The surface this nanobody covers is an exposed stretch of β-strand and the helices beside it, on a phage tail assembly protein from Thalassospira. The binding effects described here may be plausible, but like the structures they are computed, not measured.

Target: MKPITAKLKTPIEAHGEKVSELTLNEPDLGGLDGVDLTVSMEGTIKINLGDLHKIIASMAGIPPSAAKQIKISDLKNIAPAVMDFLGEFLPTGAS

Starting nanobody: QVQLQESGGGLVQPGGSLRLSCAASGSSISDYDVGWYRQPPGKQREWVATIIGERFKIYADSVKGRFAISRDNAKNTVYLQMNDLKPEDTAVYYCNAENDDSNSWGQGTQVTVSS

Predicted starting complex, target first:
């Protein structure tokens, strides 16, 4: 997975600094711990916000408390990176 | 400019189900990210669920496993299936369509969950 940059319209505070842009990388194993999500055969993703925050925190290298500051309106800029990562878990159904 | 009309609200007993509809006109709903919000009596409006594009569905933790958002582009409509309803789900439910150019709200539909 290549890093994906996501700009935030509403800056968040991470590590005592304002952050208006996230670099989203492949999450570590801790970022997946306890995450509950559904991925359909068509690639439809269903996830609760609390679990999405864990994934984003791991991908961006920020604390979960910082990820919780992200506005719903900013999720559209983050969703492509999350979908690209989760697409690695989809069945290869070419046939 | 998209125009939105919610429907499907009503009175239901705890444990019951309702399906809300958000019918769009004036533009294709497929051009928008669509969210459902609710305003409980005497409280601020709160976010419930969002569908981004066609395949990314995000839910508030309070409705985990009970609500399902879906899109039907042929009917230009977004739905919220609400199952296992609880008294705290009582609210006016609004749909919202947003893209880079615009942000539109429906007028709301009342959902009342009462014994």
């Amino acid at each position: 997975m290549k890093p994906i940059t996501a700009k935030l319209k509403t800056p968040i505070e991470a590590h005592g600094e304002k952050v208006s842009e996230l670099t989203l990388n492949e999450p570590d194993l801790g970022g997946l711990d306890g995450v509950d999500l559904t991925v359909s055969m068509e690639g439809t993703i269903k996830i609760n916000l609390g679990d999405l925050h864990k994934i984003i925190a791991s991908m961006a290298g920020i604390p979960p408390s910082a990820a919780k500051q992200i506005k719903i309106s900013d999720l559209k800029n983050i969703a492509p990176a999350v979908m690209d990562f989760l697409g690695e878990f989809l069945p290869t159904g070419a046939s | 400019q998209v125009q939105l009309q919610e429907s499907g609200g009503g009175l239901v007993q705890p444990g019951g189900s309702l399906r809300l509809s958000c019918a769009a006109s004036g533009s294709s709903i497929s051009d928008y990210d669509v969210g459902w919000y609710r305003q409980p009596p005497g409280k601020q409006r709160e976010w419930v669920a969002t569908i981004i594009g066609e395949r990314f569905k995000i839910y508030a933790d309070s409705v985990k496993g009970r609500f399902a958002i879906s899109r039907d582009n042929a009917k230009n409509t977004v739905y919220l299936q609400m199952n296992d309803l609880k008294p705290e789900d009582t609210a006016v439910y609004y749909c919202n369509a947003e893209n880079d150019d615009s942000n539109s709200w429906g007028q709301g539909t009342q959902v009342t969950v009462s014994s």

Numbering runs sequentially along each chain, with no antibody scheme. Every substitution is in the binder, and each step builds on the current lead, the best design so far.

The binder's K57, in CDR2, rests against target T44 and K46, and its backbone hydrogen-bonds to target I45 and I47. Is the K57L variant predicted to out-bind the starting design? Yes, and it becomes the current lead. Leucine keeps the backbone bonds and the T44 contact. The likely gain is the removal of a positive charge beside target K46.

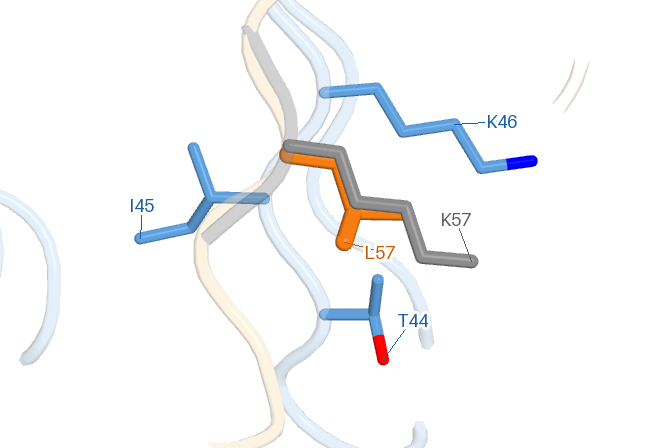
K57L beside target T44, I45 and K46, with the old side chain gray, the new one orange and target residues blue. In every panel, a dashed line is a polar contact in that particular model; a bond that most other predictions lack is treated as absent in the text.

Now take R55K, L57A, I58V and D100E together. R55 lies along target E42 to I45, L57 touches T44, I58 meets L49, L52 and L75, and D100 in CDR3 pairs with K76. Is predicted binding better, worse or tied? Worse. Positions 55 and 57 keep only their strand-pairing backbone bonds, and E100 loses the salt bridge, while V58 holds its contacts. Any of these losses could contribute.

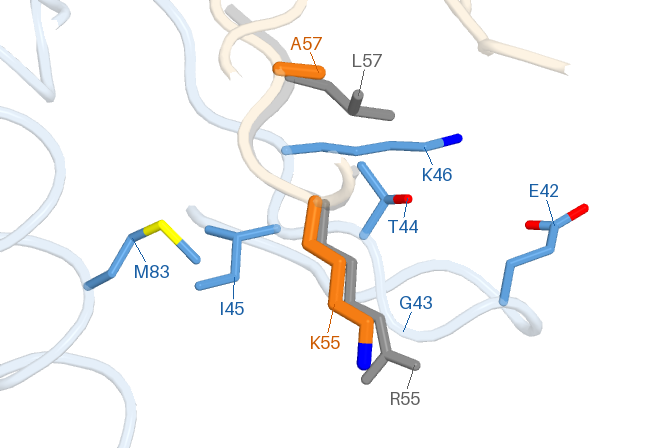
R55K and L57A near target E42 to K46 and M83.

The binder's F56 sits among target I45, L52, A79, V82 and M83. Should F56T help or hurt binding? It hurts badly in the prediction. Threonine only grazes I45, A79 and M83, and the binder's I52 loses contacts too. A small polar side chain probably covers too little of this hydrophobic pocket.

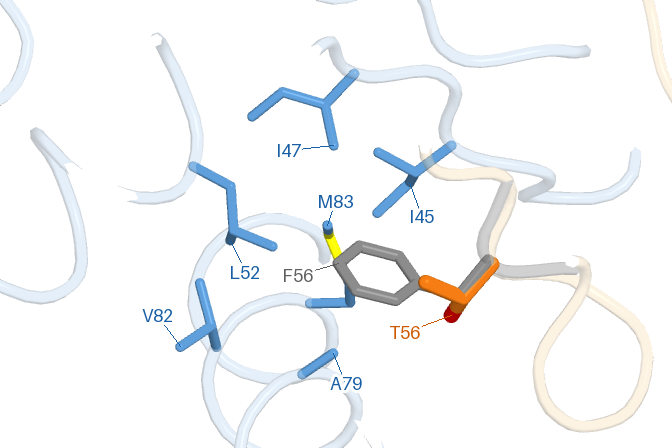
F56T among target I45, I47, L52, A79, V82 and M83.

In CDR1, D33 just brushes target K76. Does D33R leave predicted binding intact? No, it impairs it severely. Arginine presses against K76, and the binder's E98 loses a salt bridge to target K9. Repulsion between neighbouring positive charges is the likely cause.

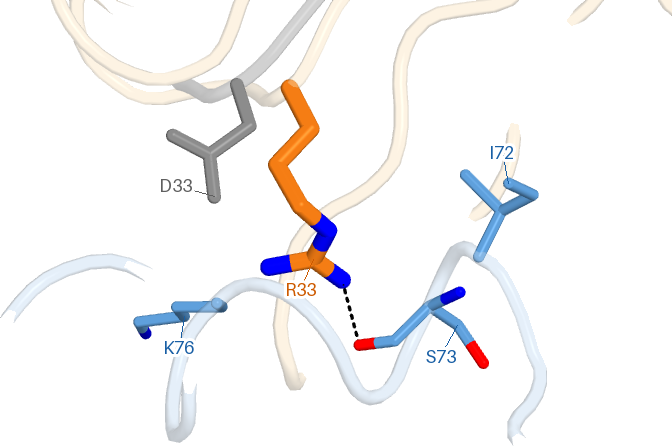
D33R near target I72, S73 and K76.

R55Y, F56V, I58S and Y59H come as a set. R55 and Y59 pair with the target backbone, while F56 and I58 cover hydrophobic residues around target L52. Can this variant out-bind the current lead? No, it is predicted to fall far short. No reliable bound arrangement emerges, so there are no contacts to read. Shrinking both hydrophobic side chains is a plausible cause, but no substitution is isolated.

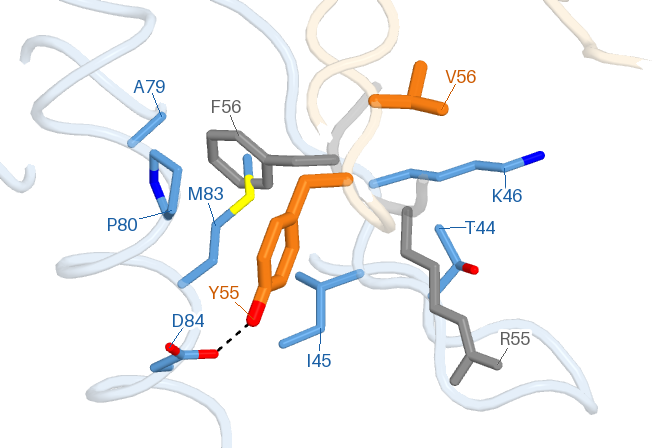
R55Y and F56V with target T44 to K46, A79, P80, M83 and D84.

Y59 leans on target K46 and bonds to the backbone of I47 and L49, while E98 pairs with target K9. With Y59M and E98S, is modelled binding better, worse or tied? Tied, so the current lead stays. M59 keeps the backbone bonds and adds a hydrogen bond to target N48, while S98 makes no lasting contact. Neither the ring nor that salt bridge seems essential, though gains and losses may cancel.

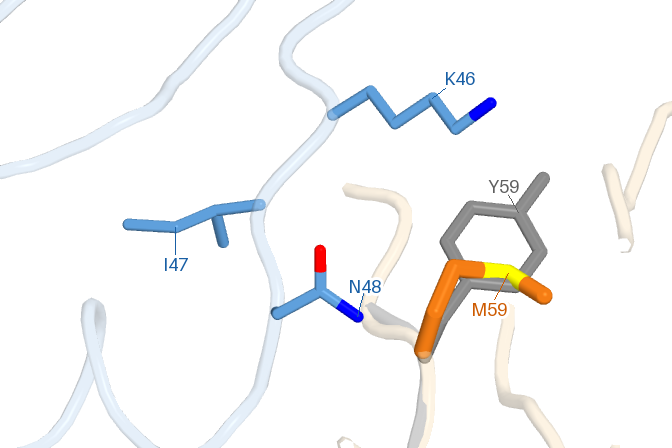
Y59M beside target K46, I47 and N48.

R55 hydrogen-bonds to the backbone of target E42 and covers G43 and T44, and Y59 again lies against K46. Do R55K and Y59V together help or hurt? They help predicted binding, and both are carried forward. Lysine preserves arginine's contacts, valine touches target N48, and the binder's framework gains links from D61 to target L49 and from K64 to target D36 and D51. Valine suits a β-strand and may let the framework settle closer, but the credit belongs to the pair.

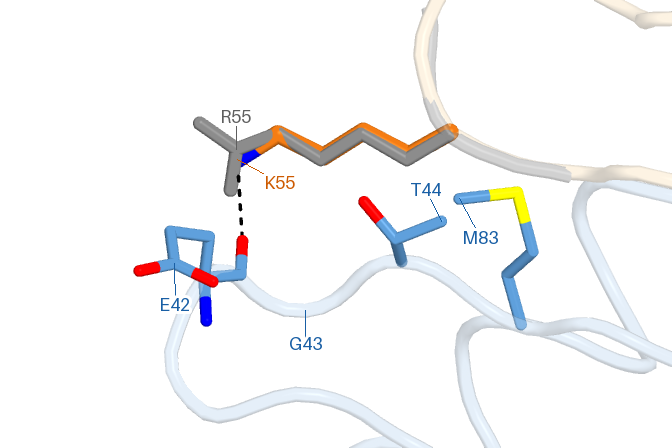
R55K near target E42, G43, T44 and M83.

S28 in CDR1 has no steady hold on the target, whereas I58 now touches target L49 and L52. Do S28D and I58V leave predicted binding intact? Yes, essentially untouched, and neither is kept. D28 stays clear, and valine reaches both leucines, suggesting that isoleucine's extra carbon adds little.

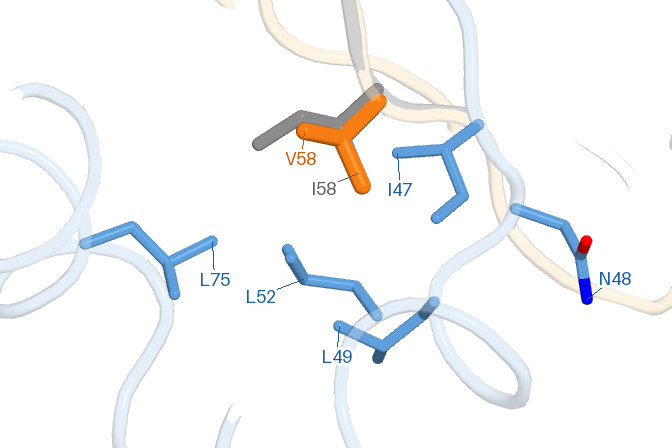
I58V among target I47, N48, L49, L52 and L75.

E54 makes no stable contact, and F56 occupies the pocket between target I45 and M83. Is a variant with E54A and F56L expected to out-bind the current lead? No, it ties. Alanine skims target T44, and leucine holds I45, A79 and M83 while giving up L52 and V82. The pocket apparently needs hydrophobic bulk but can do without a ring.

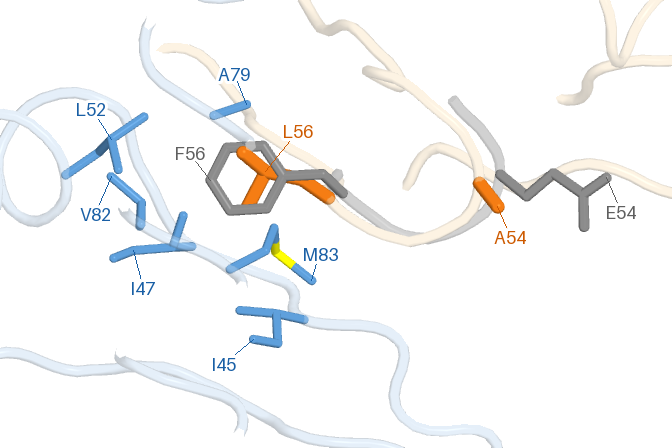
F56L and E54A with target I45, I47, L52, A79, V82 and M83.

Consider T50V, K55L, F56L and V59L. The binder's T50 grazes target I72, K55 bonds to E42, F56 fills its pocket, and V59 touches N48. Is the prediction better, worse or a tie? A tie, leaving the current lead in place. V50 loses touch, L55 gives up the E42 bond but reaches M83, L56 covers less of the pocket, and L59 meets K46. Strand pairing survives, which may explain the tolerance.

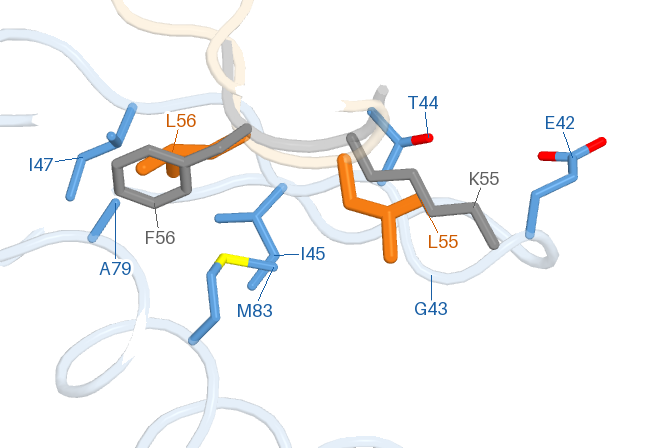
F56L and K55L near target E42 to I45, I47, A79 and M83.

I58 rests on target L49 and L52, and E98 now forms a salt bridge with target K76. Do I58P and E98V help or hurt? They hurt predicted binding greatly. Proline makes only glancing contacts, and V98 has no steady partner. Proline probably distorts the binder's pairing strand, though the lost charge may also count.

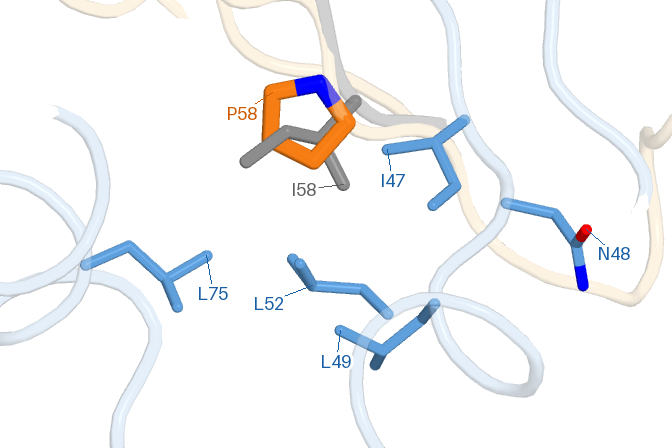
I58P among target I47, N48, L49, L52 and L75.

Return to S28, which has no regular partner on the target. Does S28D alone leave modelled binding intact? Yes, it barely changes, and the current lead stands. Aspartate finds no partner either, so this position seems to lie outside the interface.

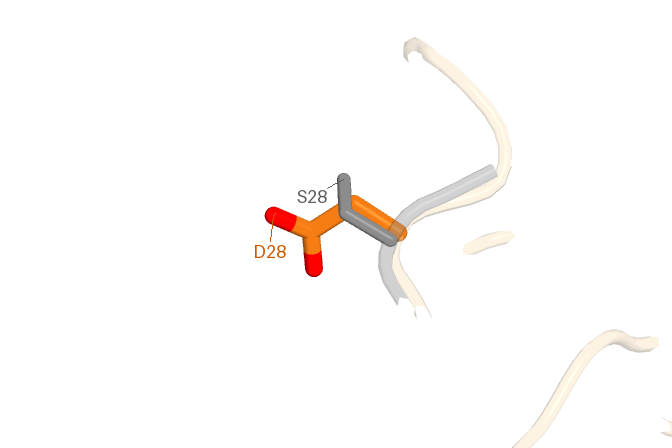
S28D, with no target residue close enough to draw.

I58 still sits against target L49 and L52. Can the I58F variant out-bind the current lead? No, its predicted binding falls far short. The model cannot place the binder with confidence. Since isoleucine and valine both fit, the ring is probably too large for this space.

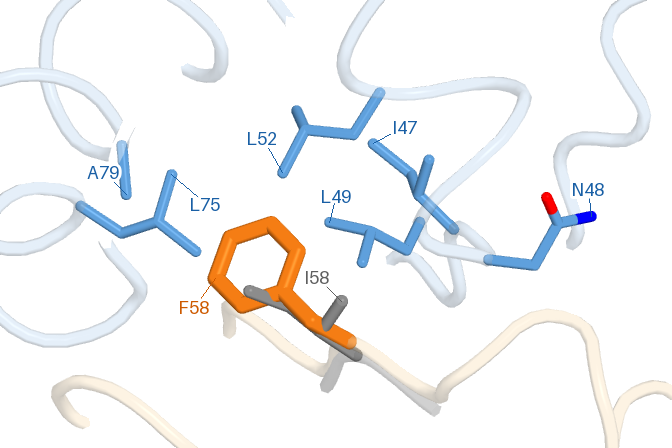
I58F with target I47, N48, L49, L52, L75 and A79.

D33M, F56L, I58V and S102E arrive together. D33 by now pairs with target K76, F56 and I58 cover their hydrophobic patches, and S102 in CDR3 has no steady contact. Is predicted binding better, worse or tied? Better, and all four join the current lead. M33 lies against target I72 and S73, L56 keeps I45, A79 and M83, V58 keeps both leucines, and E102 stays free. The binder's T50 also meets target I72, and D100 reaches target K9. F56L and I58V appeared in earlier ties, so the new packing around I72 is a tempting explanation, but no variant isolates it.

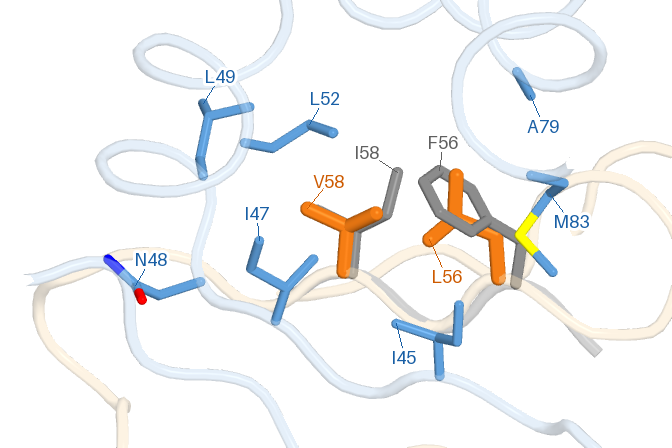
F56L and I58V among target I45, I47, N48, L49, L52, A79 and M83.

L57 now touches target T44 and K46 while pairing with I45 and I47. Does L57M help or hurt? Neither, by prediction, so leucine stays. Methionine makes the same contacts, as seems reasonable for an uncharged side chain of similar size.

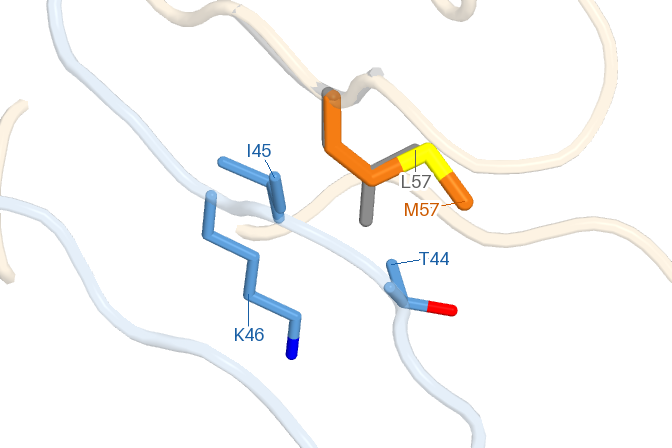
L57M beside target T44, I45 and K46.

Starting again from L57 against target T44 and K46, does L57Q leave predicted binding intact? Yes, essentially unchanged, and leucine stays. Polar glutamine keeps every contact, suggesting that reach without positive charge matters more here than hydrophobicity.

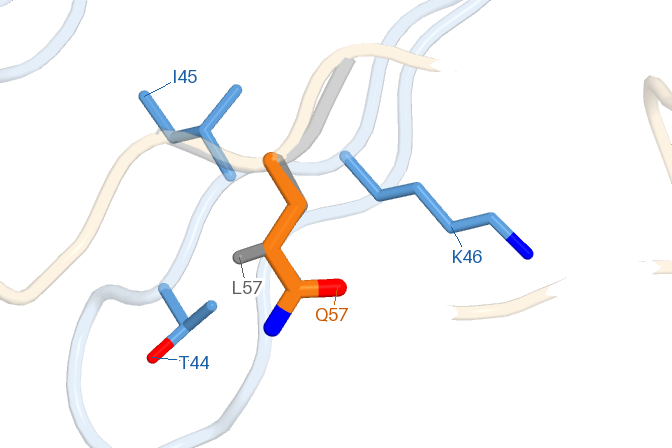
L57Q beside target T44, I45 and K46.

The best design overall carries D33M, R55K, F56L, K57L, I58V, Y59V and S102E. It is predicted to bind far better than the start, with a confidently modelled interface.

Final nanobody: QVQLQESGGGLVQPGGSLRLSCAASGSSISDYMVGWYRQPPGKQREWVATIIGEKLLVVADSVKGRFAISRDNAKNTVYLQMNDLKPEDTAVYYCNAENDDENSWGQGTQVTVSS

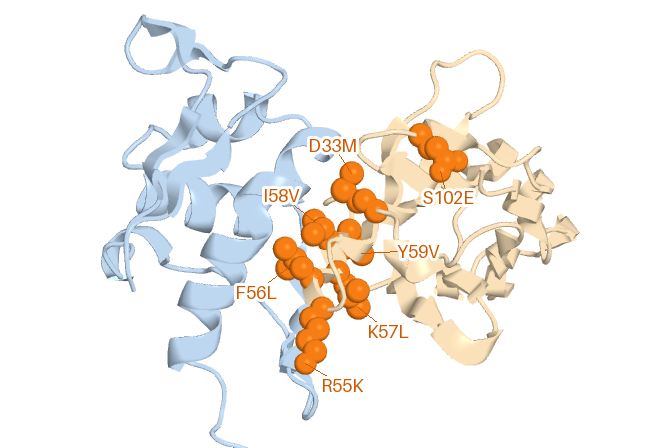
The final complex, with the target pale blue, the binder pale orange and side chains that differ from the start as orange spheres.

The predictions favor a binder whose residues 55, 57 and 59 pair backbone to backbone with target I45, I47 and L49. Their side chains can vary: lysine serves at 55, valine at 59, and uncharged leucine, methionine or glutamine at 57. Between them, position 56 wants leucine or phenylalanine against target I45, A79 and M83, and position 58 wants isoleucine or valine against target L49 and L52.

Around this core, the favored design lays M33, W47 and T50 on target I72, and I52 on target L75, K76 and A79. Its D100 pairs with target K9 and K76, its K64 with target D36 and D51, and its D61 hydrogen-bonds to target N48 through G50. The predictions argue against a positive charge at binder position 33 or 57, a small polar residue at 56, and an aromatic ring or, probably, proline at 58.